Researcher: The target is bacteriohemerythrin from Niveibacterium: MKHIDWDDAFSIGVRVIDDQHRTLFTLRNDLADCCRAPEAIHSERFHDILSEMFEYSRTHFATEEAYMRSIGYPELDRHVEEHAGFIESVADLSVAIMAGRATPEAVLAFLSDWLLAHILKSDRRICDPMREPAVALDCG

The starting nanobody, numbered sequentially, is: DVQLVESGGGLVQPGGSLRLSCAASESGIRFYRNAWYRQGPGEQRELVAVIRALGITEYADSVKGRFTISRDNAKNMVYLLMSNLRPEDTAVYYCNRGKLDPWGQGTQVTVSS

Predicted complex (target, then binder):
């Protein structure tokens, strides 16, 4: 599978969050490299990177949720549900791979689609016009 | 926020079939758990079927082999195909994604003897 290069369109205008999104894309690209290599151990490496992505996502979501609380973001509860749903889905996917009910390629496609949809739609709404004059958290 | 609207219920004879539909107001239904619940007269609401990421499904024992949950990601729809219906399947059926989502009005299924 191809890498997803950072695009300025992915930016939501909050530096700490954008940096964390870049890290998530890096981890996603590391998973994609595993899917290209038919090495005997790629499934073990895939699980290690997926575990790291799971751990980092929890850290990232905590940062993003704290930011949303600090600005009084009106859709906070729905956004938190998207994060919780992702965490649940990744746990389910890990179990499914181990049980032979899913392929690493299918898991990578799911993760890629989720990251793009969440960042471009849900995260982009955080920096809505209500924040128009306030850029203080760009310094993150 | 996200609204889930149930439809497709009705009166059916024992042994009959119905397909229930659940329309979501927002895209992205494929990323999350979607479930059907039912509540019979004087009963607690109970989980009937679940569809998760990558289409992984689970069913209550009482409906295994008779009910099928499915999802159309392009139409943002979740379905419950109910076959070989029994009088004990009579209930209001609800779709829901999680604990924070409000319950809809549901759709009534009545299996007459």
């Amino acid at each position: 599978m191809k890498h997803i290069d950072w695009d300025d369109a992915f930016s939501i205008g909050v530096r700490v969050i954008d940096d964390q999104h870049r890290t998530l894309f890096t981890l996603r690209n590391d998973l994609a490299d595993c899917c290209r290599a038919p090495e005997a151990i790629h499934s073990e490496r895939f699980h290690d990177i997926l575990s790291e992505m799971f751990e980092y996502s929890r850290t990232h979501f905590a940062t993003e949720e704290a930011y949303m609380r600090s600005i009084g973001y009106p859709e906070l509860d729905r956004h938190v549900e998207e994060h919780a749903g992702f965490i649940e889905s990744v746990a389910d996917l890990s179990v499914a791979i181990m049980a032979g009910r899913a392929t690493p390629e299918a898991v990578l496609a799911f993760l890629s689609d989720w990251l793009l949809a969440h960042i471009l739609k849900s995260d982009r709404r955080i920096c809505d016009p209500m924040r128009e004059p306030a850029v203080a958290l760009d310094c993150g | 926020d996200v609204q889930l609207v149930e439809s497709g219920g009705g009166l059916v004879q024992p042994g009959g079939s119905l397909r229930l539909s659940c329309a979501a107001s927002e895209s992205g239904i494929r990323f999350y758990r979607n479930a059907w619940y039912r509540q019979g007269p004087g009963e607690q609401r109970e989980l009937v079927a679940v569809i998760r990421a990558l289409g992984i499904t689970e069913y209550a024992d009482s409906v295994k082999g008779r009910f099928t949950i499915s999802r159309d990601n392009a139409k943002n729809m979740v379905y419950l195909l109910m076959s070989n219906l029994r009088p004990e399947d009579t209930a209001v059926y609800y779709c829901n994604r999680g604990k924070l989502d409000p319950w809809g009005q549901g759709t009534q299924v009545t299996v007459s003897s």

Modeller: All structures and binding effects here are computed predictions, not laboratory measurements.

Researcher: Does the mutant with F to Y at position 31, A to G at 53 and L to F at 100 outperform the starting binder?

Modeller: No, it is predicted to underperform. Originally, binder F31 lies against target F110, D113, W114 and A117, A53 meets target F110, and L100 grazes target E81. The mutant has no reliable placement, so the cause is unclear.

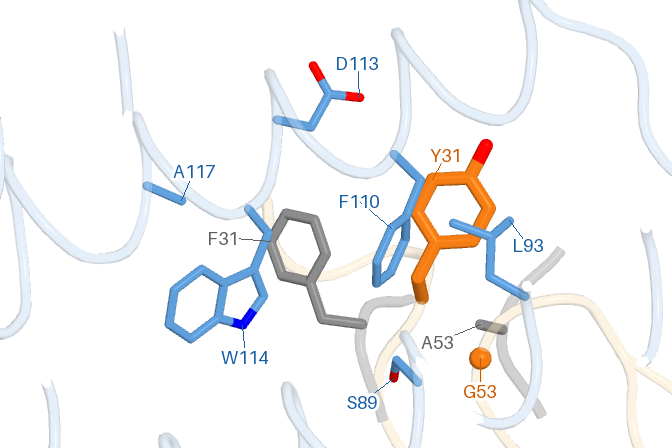
F to Y at 31 and A to G at 53 near target F110 and W114, with old side chains gray, new ones orange and target residues blue. Throughout, dashed lines are the polar contacts of just the one model drawn; only those that persist from model to model count as bonds in the text.

Researcher: Before I order E to N at position 26, F to L at 31 and Y to E at 32, do they hurt binding?

Modeller: Yes, predicted binding suffers. Binder E26 normally pairs with target R78, and Y32 hydrogen-bonds to target W114. The new contacts are uncertain, though an acid at 32 might repel target E82.

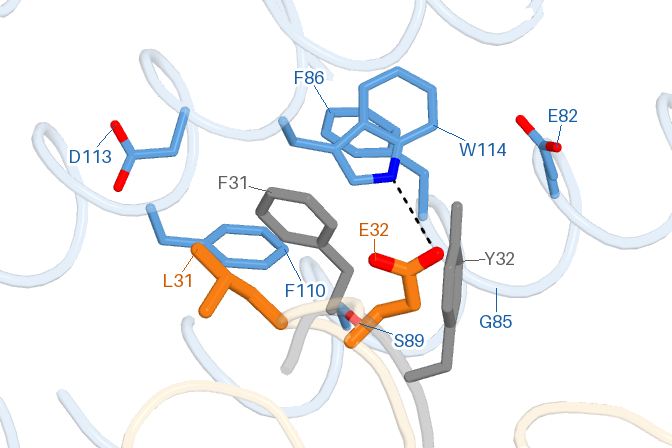
F to L at 31 and Y to E at 32, near target E82, F110 and W114.

Researcher: Do R to N at position 30, F to Y at 31 and A to S at 53 disrupt association?

Modeller: Yes, modelled association weakens, with no dependable pose. Asparagine lacks the charge behind binder R30's salt bridge to target D113, but any of the three could be responsible.

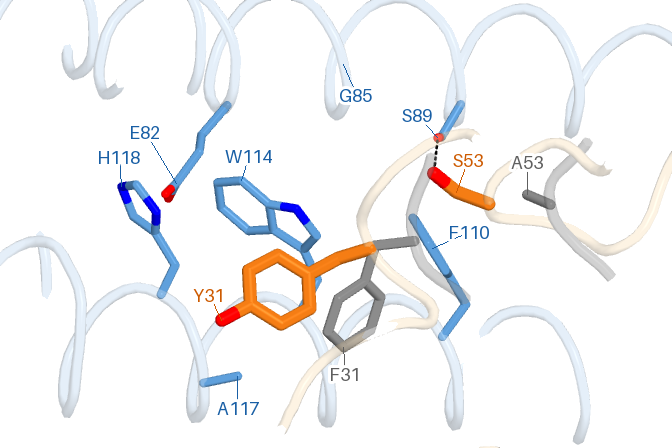
F to Y at 31 and A to S at 53, near target F110 and W114.

Researcher: What would you anticipate from R to Y at position 52 with D to S at 101?

Modeller: A large predicted improvement, so both carry forward. Binder Y52 rests against target D92, whose salt bridge passes from binder R52 to R33. Binder I56 and E58 now engage target R101. Binder S101 brushes target E81, where losing an acid may ease repulsion, though neither substitution is tested alone.

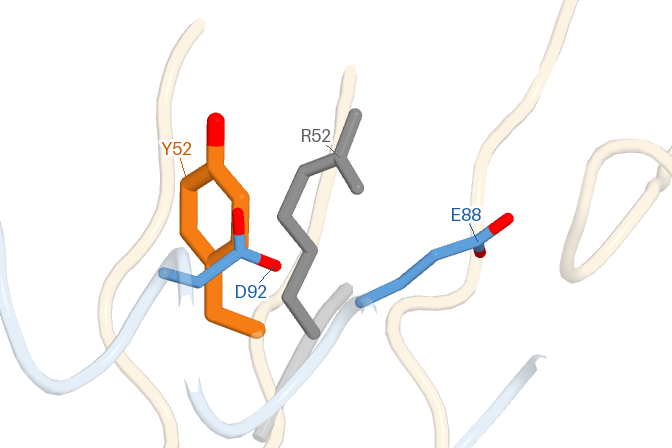
R to Y at 52, beside target E88 and D92.

Researcher: Is it fair to say K to R at position 99 beats the best design so far?

Modeller: No, predicted performance is on par, and K99 stays. Both residues make a backbone hydrogen bond with target E88, which may explain the indifference.

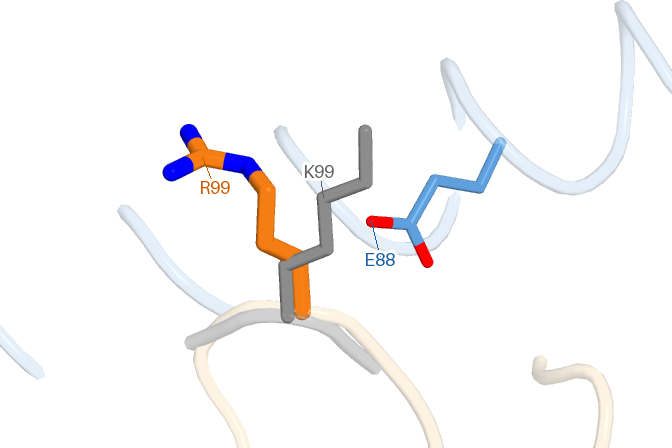
K to R at 99, beside target E88.

Researcher: Would ordering E to Q at position 58 with L to R at 100 cost me binding?

Modeller: Yes, predicted binding suffers badly. Binder E58 forms a salt bridge with target R101, while L100 nestles against target V80, E81 and A84. The mutant cannot be placed reliably; losing either the charge pair or the hydrophobic fit could matter.

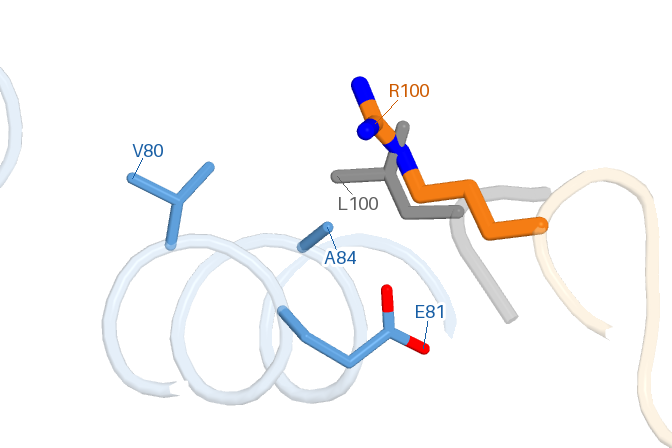
L to R at 100, near target V80, E81 and A84.

Researcher: Does F to Y at position 31 alone disrupt association?

Modeller: Yes, severely, in the prediction. Tyrosine keeps the backbone hydrogen bond with target S89 and adds a hydrogen bond to D113, but loses contact with A117. This largely hydrophobic patch probably accommodates a hydroxyl poorly.

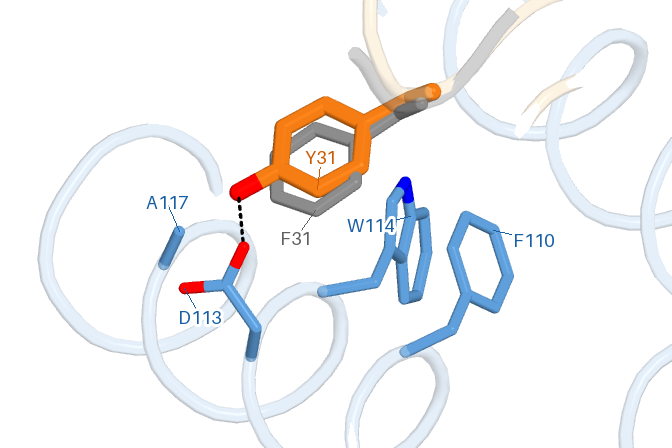
F to Y at 31, among target F110, D113, W114 and A117.

Researcher: What do you expect from Y to R at position 52, T to Y at 57 and E to Y at 58?

Modeller: A steep predicted decline, without a trustworthy pose. Binder T57 only skims target R101, but E58's salt bridge to it is forfeited, as is Y52's ring against target D92. Their effects cannot be separated.

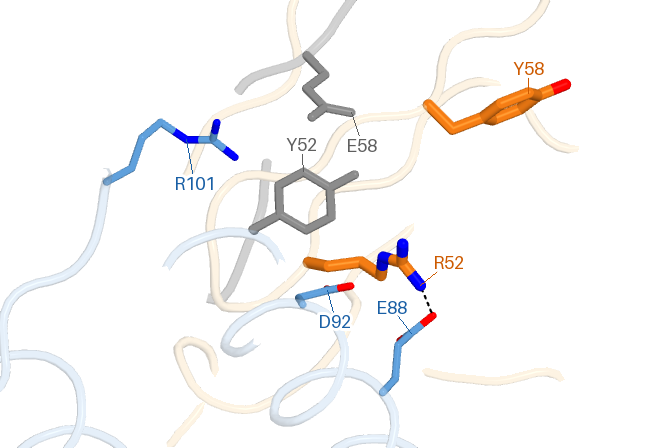
Y to R at 52 and E to Y at 58, near target D92 and R101.

Researcher: Does L to Q at position 54 outperform the best design so far?

Modeller: No, it is predicted to underperform. Leucine touches target L93 and A106, whereas glutamine retains only L93. Binder R33 gains a salt bridge with target E88, apparently too little to offset a polar group on a greasy patch.

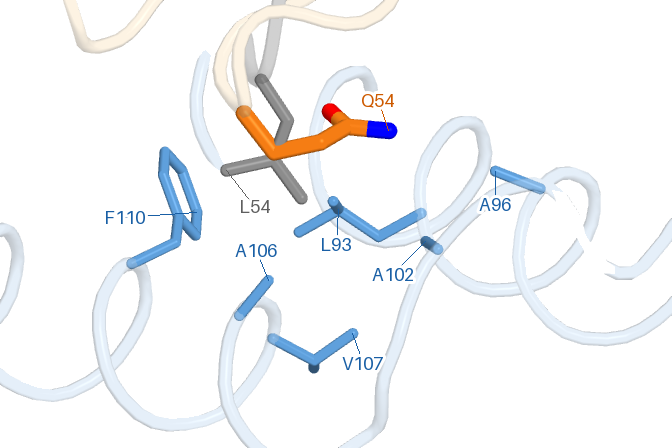
L to Q at 54, near target L93 and A106.

Researcher: Before S to W at position 101 goes on the order sheet, does it hurt binding?

Modeller: Yes, computed binding suffers greatly. Serine hardly reaches target E81; tryptophan presses against E81 and E88 and hydrogen-bonds to the latter. However, target E81 loses its salt bridge with binder R97 and ends up near the like-charged binder D1. The bulky ring may shift the interface unfavorably.

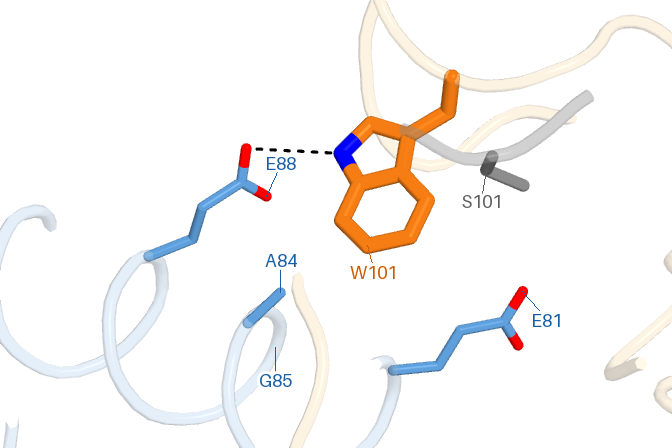
S to W at 101 near target E81 and E88, with the old binder overlaid on the new pose.

Researcher: Does Y to N at position 52 disrupt association?

Modeller: No, predicted association is promoted, and N52 is kept. A hydrogen bond to target D92 replaces the ring's packing. A small neutral donor plausibly suits a carboxylate already paired with binder R33.

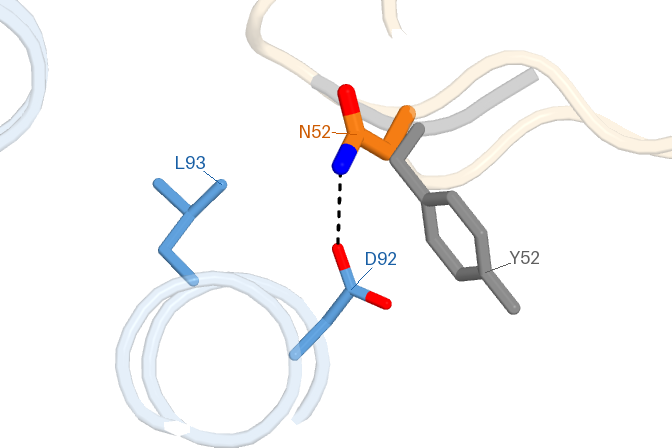
Y to N at 52, beside target D92 and L93.

Researcher: What would you anticipate from T to S at position 57?

Modeller: Essentially no predicted change, so T57 remains. Either residue merely grazes target R101, suggesting that threonine's methyl contributes little.

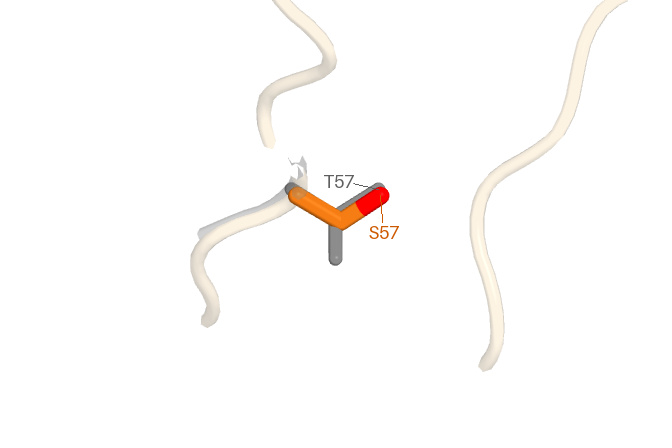
T to S at 57, with no target residue close enough to draw.

Researcher: Do I to T at position 56 and K to G at 99 beat the best design so far?

Modeller: No, they are predicted to fall far short, with no clear pose. Binder I56 leans on target R101, and K99 has its backbone bond with target E88. Threonine may pack less well, or glycine may loosen CDR3.

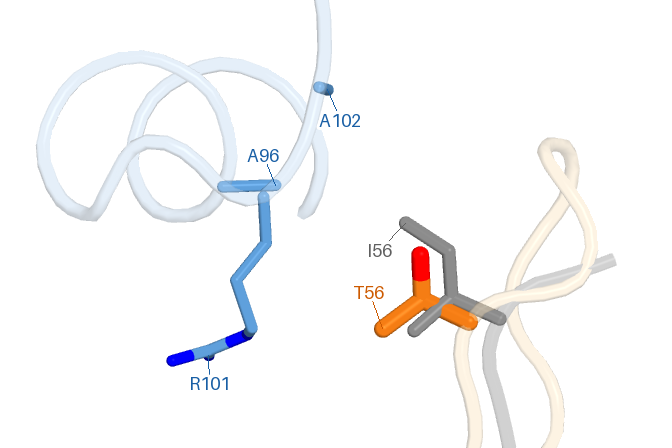
I to T at 56, near target A96, R101 and A102.

Researcher: If I order S to D at position 27, R to Y at 30 and G to R at 98, does binding suffer?

Modeller: Yes, a heavy loss is expected. Binder S27 and G98 lightly touch target K121 and E88 respectively, and R30 pairs with target D113. The new arrangement is unresolved, but losing that pair or crowding position 98 could contribute.

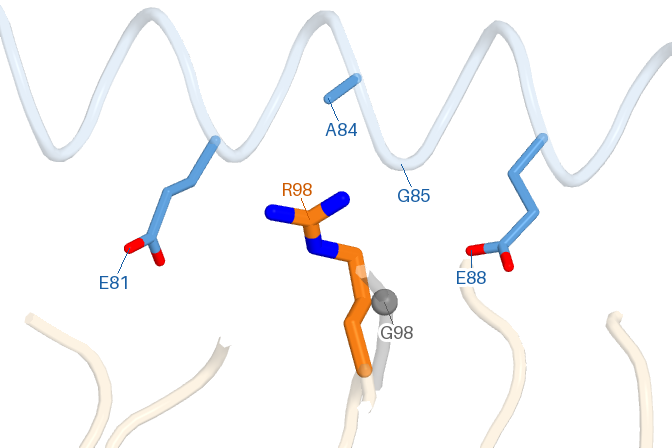
G to R at 98, near target A84, G85 and E88.

Researcher: Does R to M at position 97 disrupt association?

Modeller: Yes, modelled association weakens. Arginine forms a salt bridge with target E81, while neutral methionine makes no lasting contact. Binder R30's bridge to target D113 and N52's hydrogen bond to target D92 also vanish, suggesting R97 steadies the wider interface.

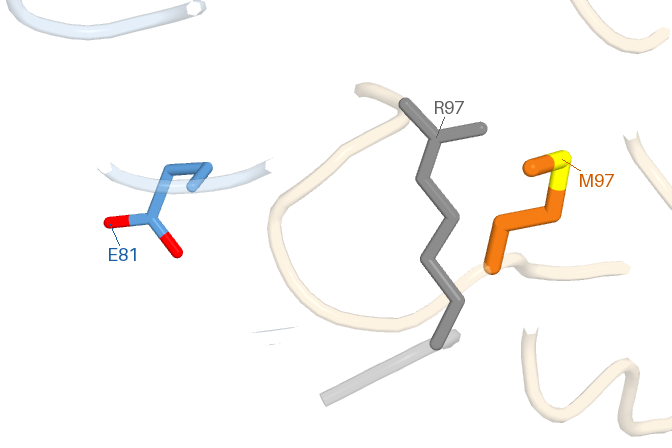
R to M at 97, beside target E81.

Researcher: What do you expect from Y to W at position 32 with L to V at 100?

Modeller: A large predicted decline. Binder W32 keeps tyrosine's contact with target G85 and adds E81, but V100 loses leucine's hold on target V80, E81 and A84. Valine may be too short, although tryptophan could share the blame.

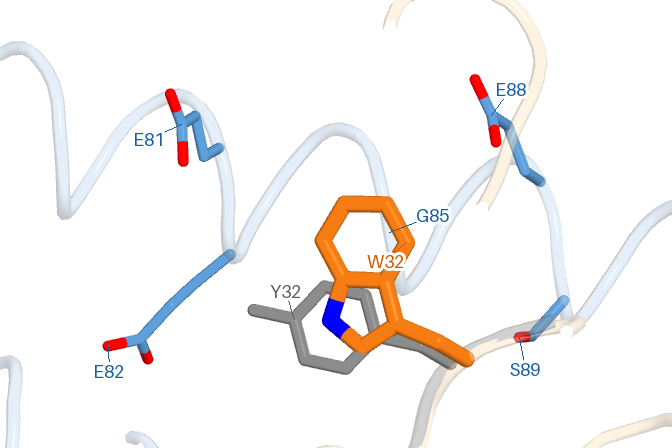
Y to W at 32, near target E81 and G85.

Researcher: Do I to L at position 29, K to V at 99 and S to H at 101 outperform the best design so far?

Modeller: Yes, they are predicted to, and all carry forward. Neither residue at 29 steadily contacts the target. Binder V99 keeps the backbone bond with target E88 and adds packing, while H101 hydrogen-bonds to and rests against target E81, which serine only brushes. Binder E26 loses some packing against target R78. The added contacts may explain the gain, but no substitution is isolated.

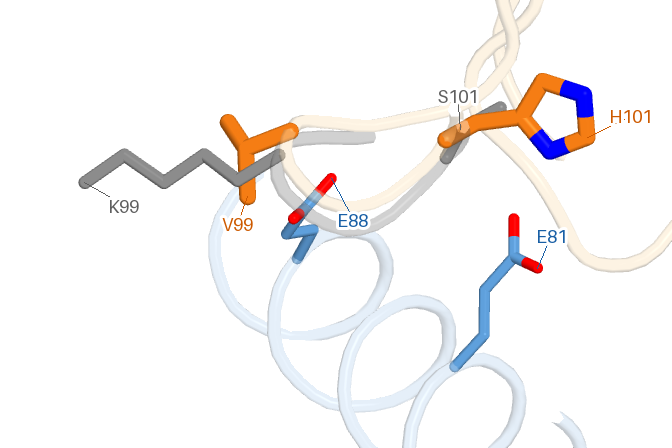
K to V at 99 and S to H at 101, beside target E81 and E88.

Researcher: Which design comes out best overall?

Modeller: The one carrying L29, N52, V99 and H101, predicted to bind far better than the start: DVQLVESGGGLVQPGGSLRLSCAASESGLRFYRNAWYRQGPGEQRELVAVINALGITEYADSVKGRFTISRDNAKNMVYLLMSNLRPEDTAVYYCNRGVLHPWGQGTQVTVSS

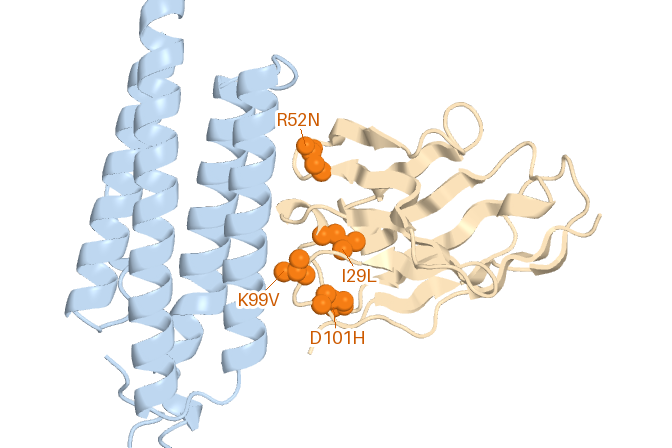
The final complex, with the target pale blue, the binder pale orange and side chains differing from the start as orange spheres.

Researcher: What does this target want from a binder?

Modeller: The predictions favor hydrophobic anchors: phenylalanine at binder position 31 against target F110 and W114, leucine at 54 against L93 and A106, and probably leucine at 100 against V80 and A84.

Around these, they favor complementary charges, with binder R30, R33 and R97 facing target D113, D92 and E81, and binder E26 and E58 facing target R78 and R101. Of those, only R97 is changed alone. They also favor a small neutral hydrogen-bond donor at binder 52 and, as a set, L29, V99 and H101.

They argue against tyrosine at 31, glutamine at 54, tryptophan at 101 and removing the charge at 97. An added hydrogen bond is not expected to help if it costs established packing or a salt bridge.